Side-chain substitutions in a minibinder against restriction endonuclease subunit S

The target was restriction endonuclease subunit S from Gammaproteobacteria.

Target sequence: MSWPMVKLGDLVTIKTGRLDANAAEDEGIYPFFTCSRESLNINSYAFDCDAILIAGNGDLNVKHYNGKFNAYQRTYVITVNSSDILNTRYLFYFMDKYIERLRTMSVGGVIKYIKIGMLTDVEIPLPSIIEQKRITAIFNKADYIRKKREQAAKLADDFLRTKFLEMFSNEKMKKYSITKIDDILAHEKNSIRTGPFGSQLLHSEFTESGIAVLGIDNAVKNEFQWGKPRFISQSKYETLKRYTVFPGDVIITIMGTCGRCAIVPDNIPTAINTKHLCCISLDKSKCIPEFLHSYFLTHPLAKEYLAKHSKGAIMDGLNMGVIKHMPFPEFSLEQQCEFVNIKKKINQLKSKLNSSKIDCEYNFTTLCNDIFNMQG

Starting minibinder: SSGMYRGFLSFDLLIKMIEIAYGDDEEMNKILEKARKLKENPEKSTDEDYEEVFDEFFDRVDKLN

Computed backbone of the complex, before any changes:
Amino acid sequence: MSWPMVKLGDLVTIKTGRLDANAAEDEGIYPFFTCSRESLNINSYAFDCDAILIAGNGDLNVKHYNGKFNAYQRTYVITVNSSDILNTRYLFYFMDKYIERLRTMSVGGVIKYIKIGMLTDVEIPLPSIIEQKRITAIFNKADYIRKKREQAAKLADDFLRTKFLEMFSNEKMKKYSITKIDDILAHEKNSIRTGPFGSQLLHSEFTESGIAVLGIDNAVKNEFQWGKPRFISQSKYETLKRYTVFPGDVIITIMGTCGRCAIVPDNIPTAINTKHLCCISLDKSKCIPEFLHSYFLTHPLAKEYLAKHSKGAIMDGLNMGVIKHMPFPEFSLEQQCEFVNIKKKINQLKSKLNSSKIDCEYNFTTLCNDIFNMQG
Amino acid sequence: SSGMYRGFLSFDLLIKMIEIAYGDDEEMNKILEKARKLKENPEKSTDEDYEEVFDEFFDRVDKLN
Repeated sequence: MSWPMVKLGDLVTIKTGRLDANAAEDEGIYPFFTCSRESLNINSYAFDCDAILIAGNGDLNVKHYNGKFNAYQRTYVITVNSSDILNTRYLFYFMDKYIERLRTMSVGGVIKYIKIGMLTDVEIPLPSIIEQKRITAIFNKADYIRKKREQAAKLADDFLRTKFLEMFSNEKMKKYSITKIDDILAHEKNSIRTGPFGSQLLHSEFTESGIAVLGIDNAVKNEFQWGKPRFISQSKYETLKRYTVFPGDVIITIMGTCGRCAIVPDNIPTAINTKHLCCISLDKSKCIPEFLHSYFLTHPLAKEYLAKHSKGAIMDGLNMGVIKHMPFPEFSLEQQCEFVNIKKKINQLKSKLNSSKIDCEYNFTTLCNDIFNMQG
Repeated sequence: SSGMYRGFLSFDLLIKMIEIAYGDDEEMNKILEKARKLKENPEKSTDEDYEEVFDEFFDRVDKLN
């Protein structure tokens, strides 16, 4: 049997904050809820209640807080009129899904602001308070499990970073000769390369299919990923073969968002770089691609070098010369392999946690949609 | 090569990660207890002990899907 549907405006009181967003105080002892996803701090409060906070504009979000706080003038502060009729945590889960639905339903996927009528006029399924509490207990447990799996995946990243630094610290580098990236390149011609410049490849020469063209979006997150599809014809590729990337190559962003690093996967189809990437083919007797990836992103020598060469002169960015001169200690291949084997095991665990998280999120979303009659 | 698995900060992070991800599993909790004992008695522990515990964690992870 269906539950009664009741207008939210009949069940709640809706106010807004009164402060400008710049009222925040870093050392404040109370939350200051603005329209950002993160709350700020403040030393005064205007509210002391059990409330649902809804961003009225910007990056729409919903929060639940019980206590003393202040709020931005475009943040809605919603309180239940009777806790015997409507549970505030039940309302939180409903509003979180409702606001998410509003965000995704707009043309172009963006709503600029929430009008008060969108809050007062929405109907909420209103079972008994006992049933509301039972439902919230299920949701709280599912949310806790999801958050714990997320936390474990982040700890896996922290473990790899810490393990790398413990094995390859500056103190441990004292026993190694310092070489350069140029000294660990494959012995083949063109082992460090970028992509075609100027009229060598025109935007008009991109096709709907063919030879893949890699750009910033394929490396910007420090893992290889497919992004916007870009292709060139086979005939065009015949003139650009020197820019081909191969499995195990290391690609680095050198224009735009500089200093990002990814490894070309084993199953890469025929592909070239754009000029925004530097591609490195390594001498694998000196350096393992997965080790260089960790060194580039984590080691103080690499991070300090990149920071020095990325500062100030945006027009200059990074280039192949800068990459060639990056210091690289002569870490033994044995130590590189030991770390890479650990990295492989942790990445497999992360893959299992991510798969389980996606299944958990699907089940949570499905349950929310079934209970709140929201299909999406 | 020796001591690869026993770094004091990284080993603590490994334990925390496994506790959070798999703390409800009875067999994993036995492995966690073994790991805590290694940490409590570092002078009686070898690099091979740490490597064994690391392998046991991931062998169990594989069995748990």

Nothing was tested at the bench, and all structures and changes in binding described here are model predictions.

The first variant carried K16->L in helix 1 of the binder, where the lysine only grazed target L155. The K16->L variant showed poorer predicted binding than the starting design, which served as the reference. It could not be placed reliably on the target. Leucine might seem a natural partner for L155, but the lysine's charge may have suited this partly exposed position better.

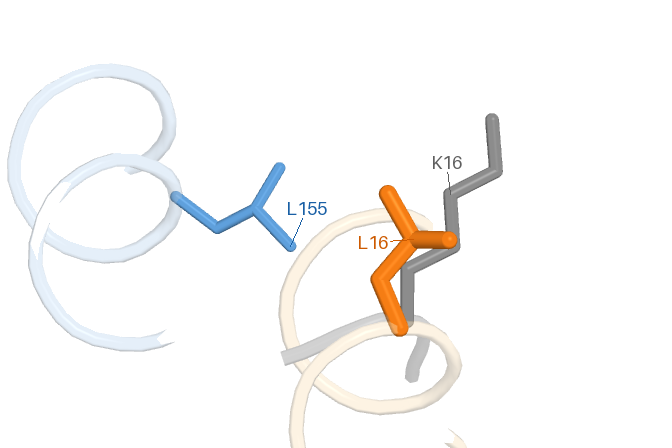
K16->L beside target L155, overlaid on the reference pose, with the old side chain gray, the new one orange and the target blue. The close-ups each come from a single predicted structure, whose polar contacts are dashed; the text goes by what most predictions agree on, which may be fewer bonds.

M4->K altered the binder's N-terminal loop, where methionine lay against target M167, E338 and I342 and made a backbone hydrogen bond to K163. Under M4->K, predicted binding to the target was far worse, and no dependable pose emerged. Lysine is similar in length, but its charged tip was probably unwelcome beside M167 and I342, even with E338 nearby.

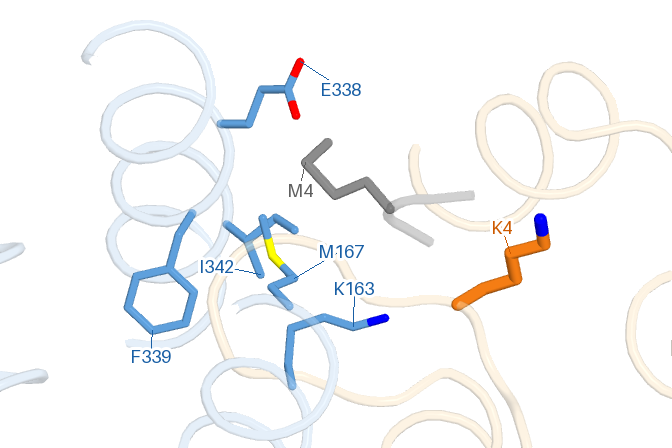
M4->K overlaid on the reference pose, among target K163, M167, E338, F339 and I342.

N65->Q lengthened the binder's C-terminal residue, which brushed target K352. Under N65->Q, the computed affinity moved downward, and the binding mode became uncertain. So marginal a contact did not explain the loss.

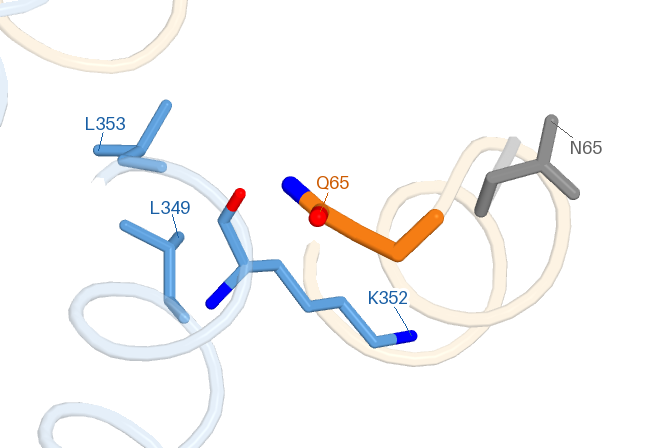
N65->Q overlaid on the reference pose, near target L349, K352 and L353.

F54->Y added a hydroxyl to a ring in binder helix 3 that rested on target F159, I342 and K345. The F54->Y variant showed much poorer predicted binding. Its position on the target was unresolved. A buried hydroxyl needs both room and a hydrogen-bond partner, and this largely nonpolar site may have offered neither.

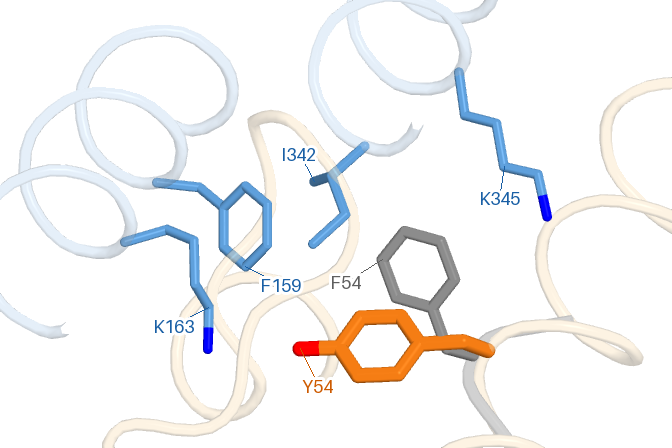
F54->Y overlaid on the reference pose, with target F159, K163, I342 and K345.

S10->D and F54->V were made together. Binder S10, in helix 1, sat against target F159, T162 and K163 and hydrogen-bonded to E166 through both side chain and backbone, while F54 covered F159, I342 and K345. Under this pair, modelled binding was worse, with no trustworthy pose. Aspartate could have repelled E166 and valine could have left a cavity, but their effects could not be separated.

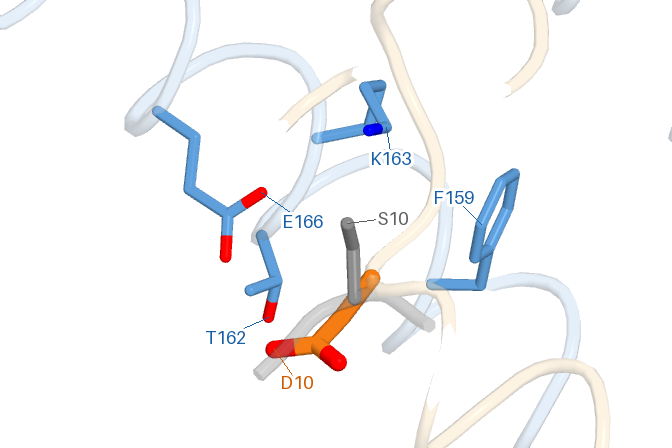
S10->D overlaid on the reference pose, facing target F159, T162, K163 and E166.

G7->E introduced a side chain into the binder's N-terminal loop, where glycine made glancing contact with target K163 and E166. Under G7->E, the predicted affinity moved sharply downward, and the complex could not be modelled with confidence. The loop may have needed glycine's small size or backbone freedom, and E166 may have repelled the new charge.

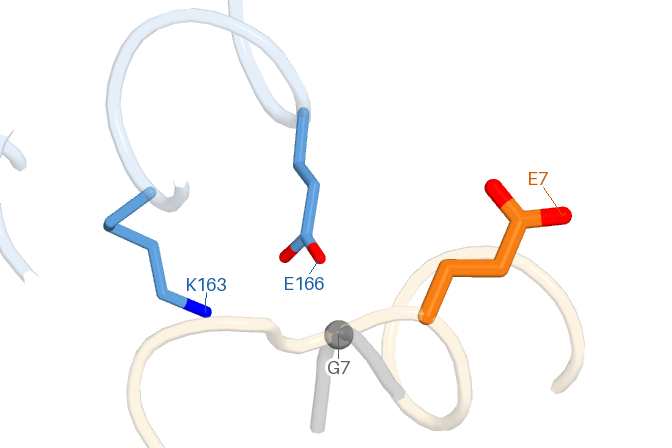
G7->E overlaid on the reference pose, next to target K163 and E166.

S1->Y and N65->W put aromatic rings at both ends of the binder, which had lightly touched target E338 and K352, respectively. This variant showed poorer computed binding. Neither ring had a well-defined place on the target, and the sparse original contacts gave no clear reason for the decline.

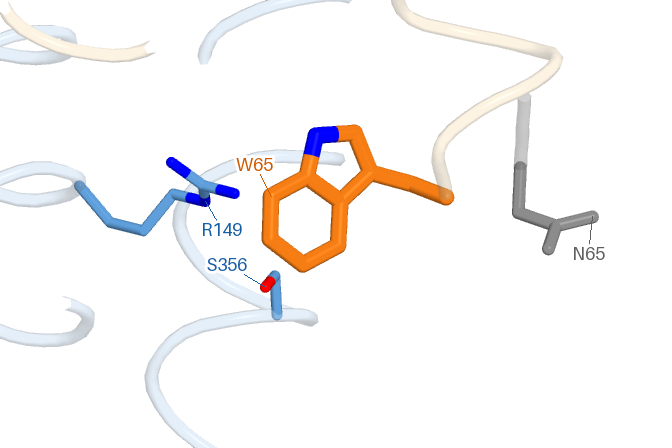
N65->W shown with target R149 and S356.

M17->K and F58->W changed both binding helices. Binder M17 lay on target A152, L155, A156 and L349, and binder F58 on K345, I346 and L349. Under these substitutions, predicted binding was worse, and the pose was unreliable. Burying a charge at position 17 or crowding position 58 with a larger ring could each have been responsible.

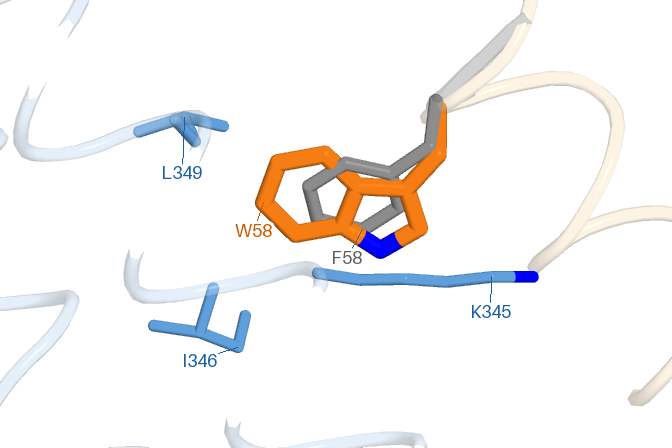
F58->W overlaid on the reference pose, against target K345, I346 and L349.

L9->I changed a residue near the start of binder helix 1 whose backbone hydrogen-bonded to target E166. Under L9->I, the modelled affinity moved steeply downward, leaving no credible pose. Isoleucine branches at the beta carbon, close to the main chain, and may have disturbed the backbone geometry that presented this bond.

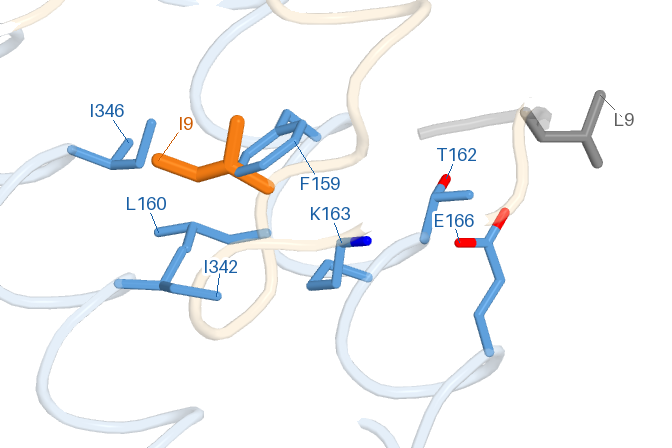
L9->I overlaid on the reference pose, with target residues including F159, T162, K163 and E166.

S10->T kept the hydroxyl of the binder serine that bonded to target E166 and nestled against F159, T162 and K163. The S10->T variant showed poorer predicted binding, and its contacts could not be assigned with confidence. The added methyl group may have been too bulky, which would also fit the result with aspartate.

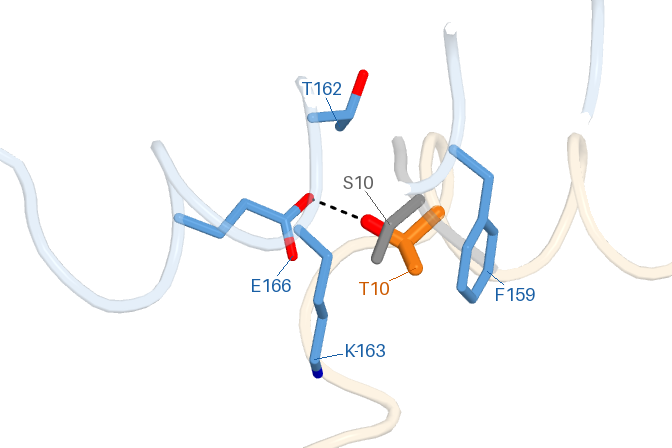
S10->T beside target F159, T162, K163 and E166.

V61->L enlarged a residue in binder helix 3 that touched target L349. Under V61->L, predicted binding to the target was far better, and this variant became the reference. Leucine kept L349 and also reached K352, which formed hydrogen bonds with the backbone of binder L61 and L64. At the other end, binder M4 lost contact with M167 and E338, and Y5 with I342. Leucine's longer reach and greater preference for helices probably seated the end of helix 3 more firmly.

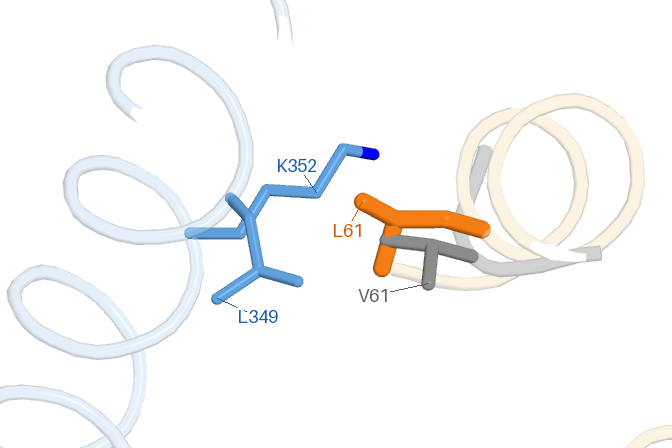
V61->L with target L349 and K352.

L13->F was made on this new reference, in which binder L13 of helix 1 contacted target D158, F159 and T162. Under L13->F, the computed affinity moved downward. The ring kept F159 but exchanged D158 and T162 for L155, A156 and I346, while binder S10 lost its packing on T162 and K163 and its backbone bond to E166. Fitting the ring into that hydrophobic patch apparently pulled the start of the helix out of position.

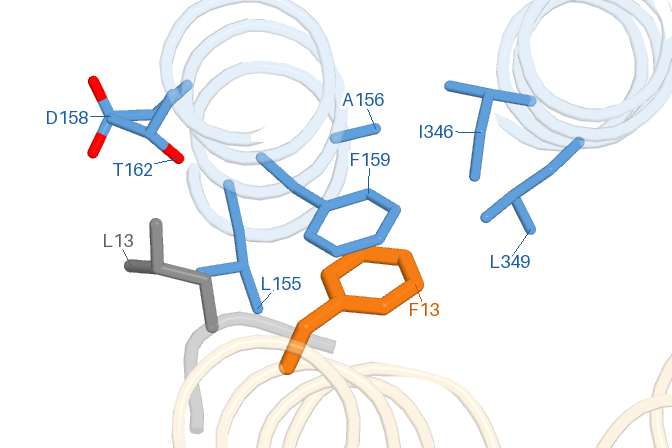
L13->F among target residues including L155, A156, D158, F159, T162 and I346.

L9->N and I20->V lay at opposite ends of binder helix 1. In the reference, L9 now rested on target T162 without its bond to E166, and I20 touched K148 and Q151. The double variant showed better predicted binding and became the reference, carrying V61->L forward. N9 restored the backbone bond to E166, and V20 contacted A152 and L155 as well as K148 and Q151. Asparagine, which lacks isoleucine's beta branch, often suits the start of a helix, and the smaller valine may have let the far end settle closer. Neither substitution could be credited alone.

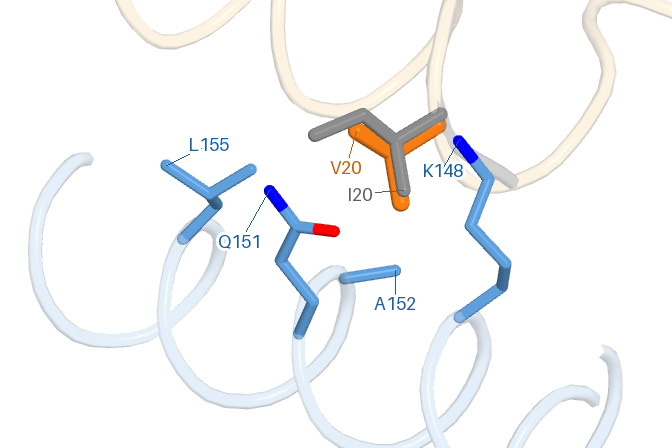
I20->V against target K148, Q151, A152 and L155.

A21->M enlarged a residue at the end of binder helix 1 whose backbone hydrogen-bonded to target R149. The A21->M variant showed much poorer modelled binding. Methionine reached A152, L349 and L353, and binder D62 gained a salt bridge to K345, but the R149 bond disappeared. Binder V20 also lost contact with L155, F54 with K345, and F58 with L349. The long side chain probably acted as a wedge, loosening both helices.

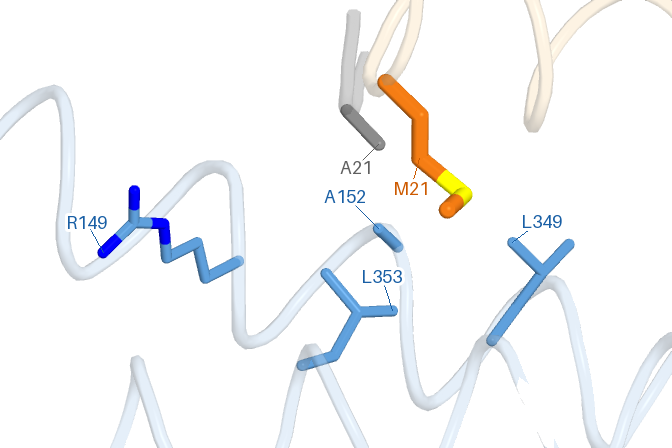
A21->M with target R149, A152, L349 and L353.

A21->M was then combined with F58->L, replacing both the alanine that bonded to target R149 and the binder ring that covered K345, I346 and L349. Under this pair, predicted binding was worse than that of the reference. M21 touched A152 and L353, while L58 retained only K345. Binder D62 came to rest on K345, but F54 lost that contact and L61 lost both its packing and its bond with K352. The decline was milder than with A21->M alone, so the smaller leucine may have relieved some crowding.

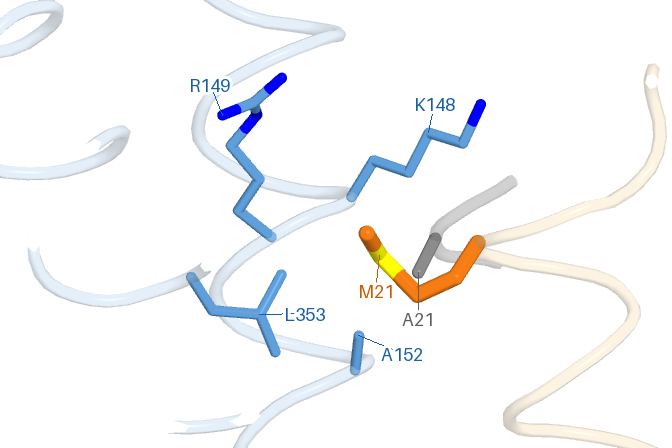
A21->M in the double variant, with target K148, R149, A152 and L353.

The best design overall therefore carried L9->N, I20->V and V61->L. Its predicted binding was far better than that of the starting design, and its interface was modelled with confidence, with the M4 and Y5 contacts restored.

Final minibinder: SSGMYRGFNSFDLLIKMIEVAYGDDEEMNKILEKARKLKENPEKSTDEDYEEVFDEFFDRLDKLN

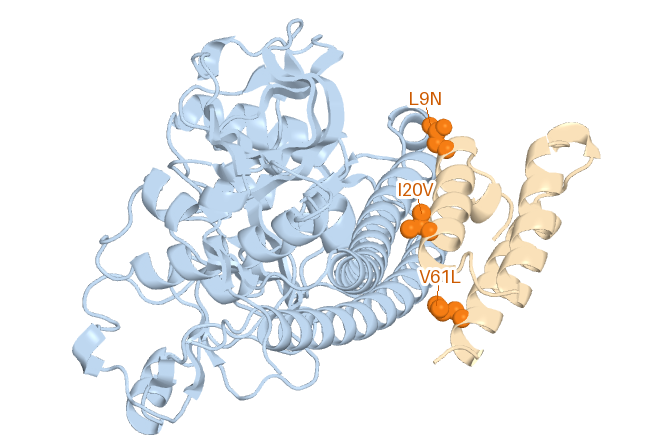
The final complex, with the target pale blue, the binder pale orange and the substituted side chains as orange spheres.

For this target, the predictions favored a closely fitted hydrophobic face over L155, F159, I342, I346 and L349. The binder supplied it with methionine at 4 and 17, leucine at 13 and 14, and phenylalanine at 54 and 58. The clearest gain came from leucine at 61, spanning target L349 and K352. Hydrogen bonds held the edges: binder N9 and S10 to E166, the A21 backbone to R149, and the L61 and L64 backbones to K352. Small residues were preferred at 7, 10 and 21, lysine at 16, and asparagine at 9 together with valine at 20.

The predictions disfavored a charge at 4, a hydroxyl on the ring at 54, beta branching at 9 or 10, and extra bulk at 13, 21 or the chain ends. New hydrophobic contacts did not pay when they came at the expense of the hydrogen bonds at the edges.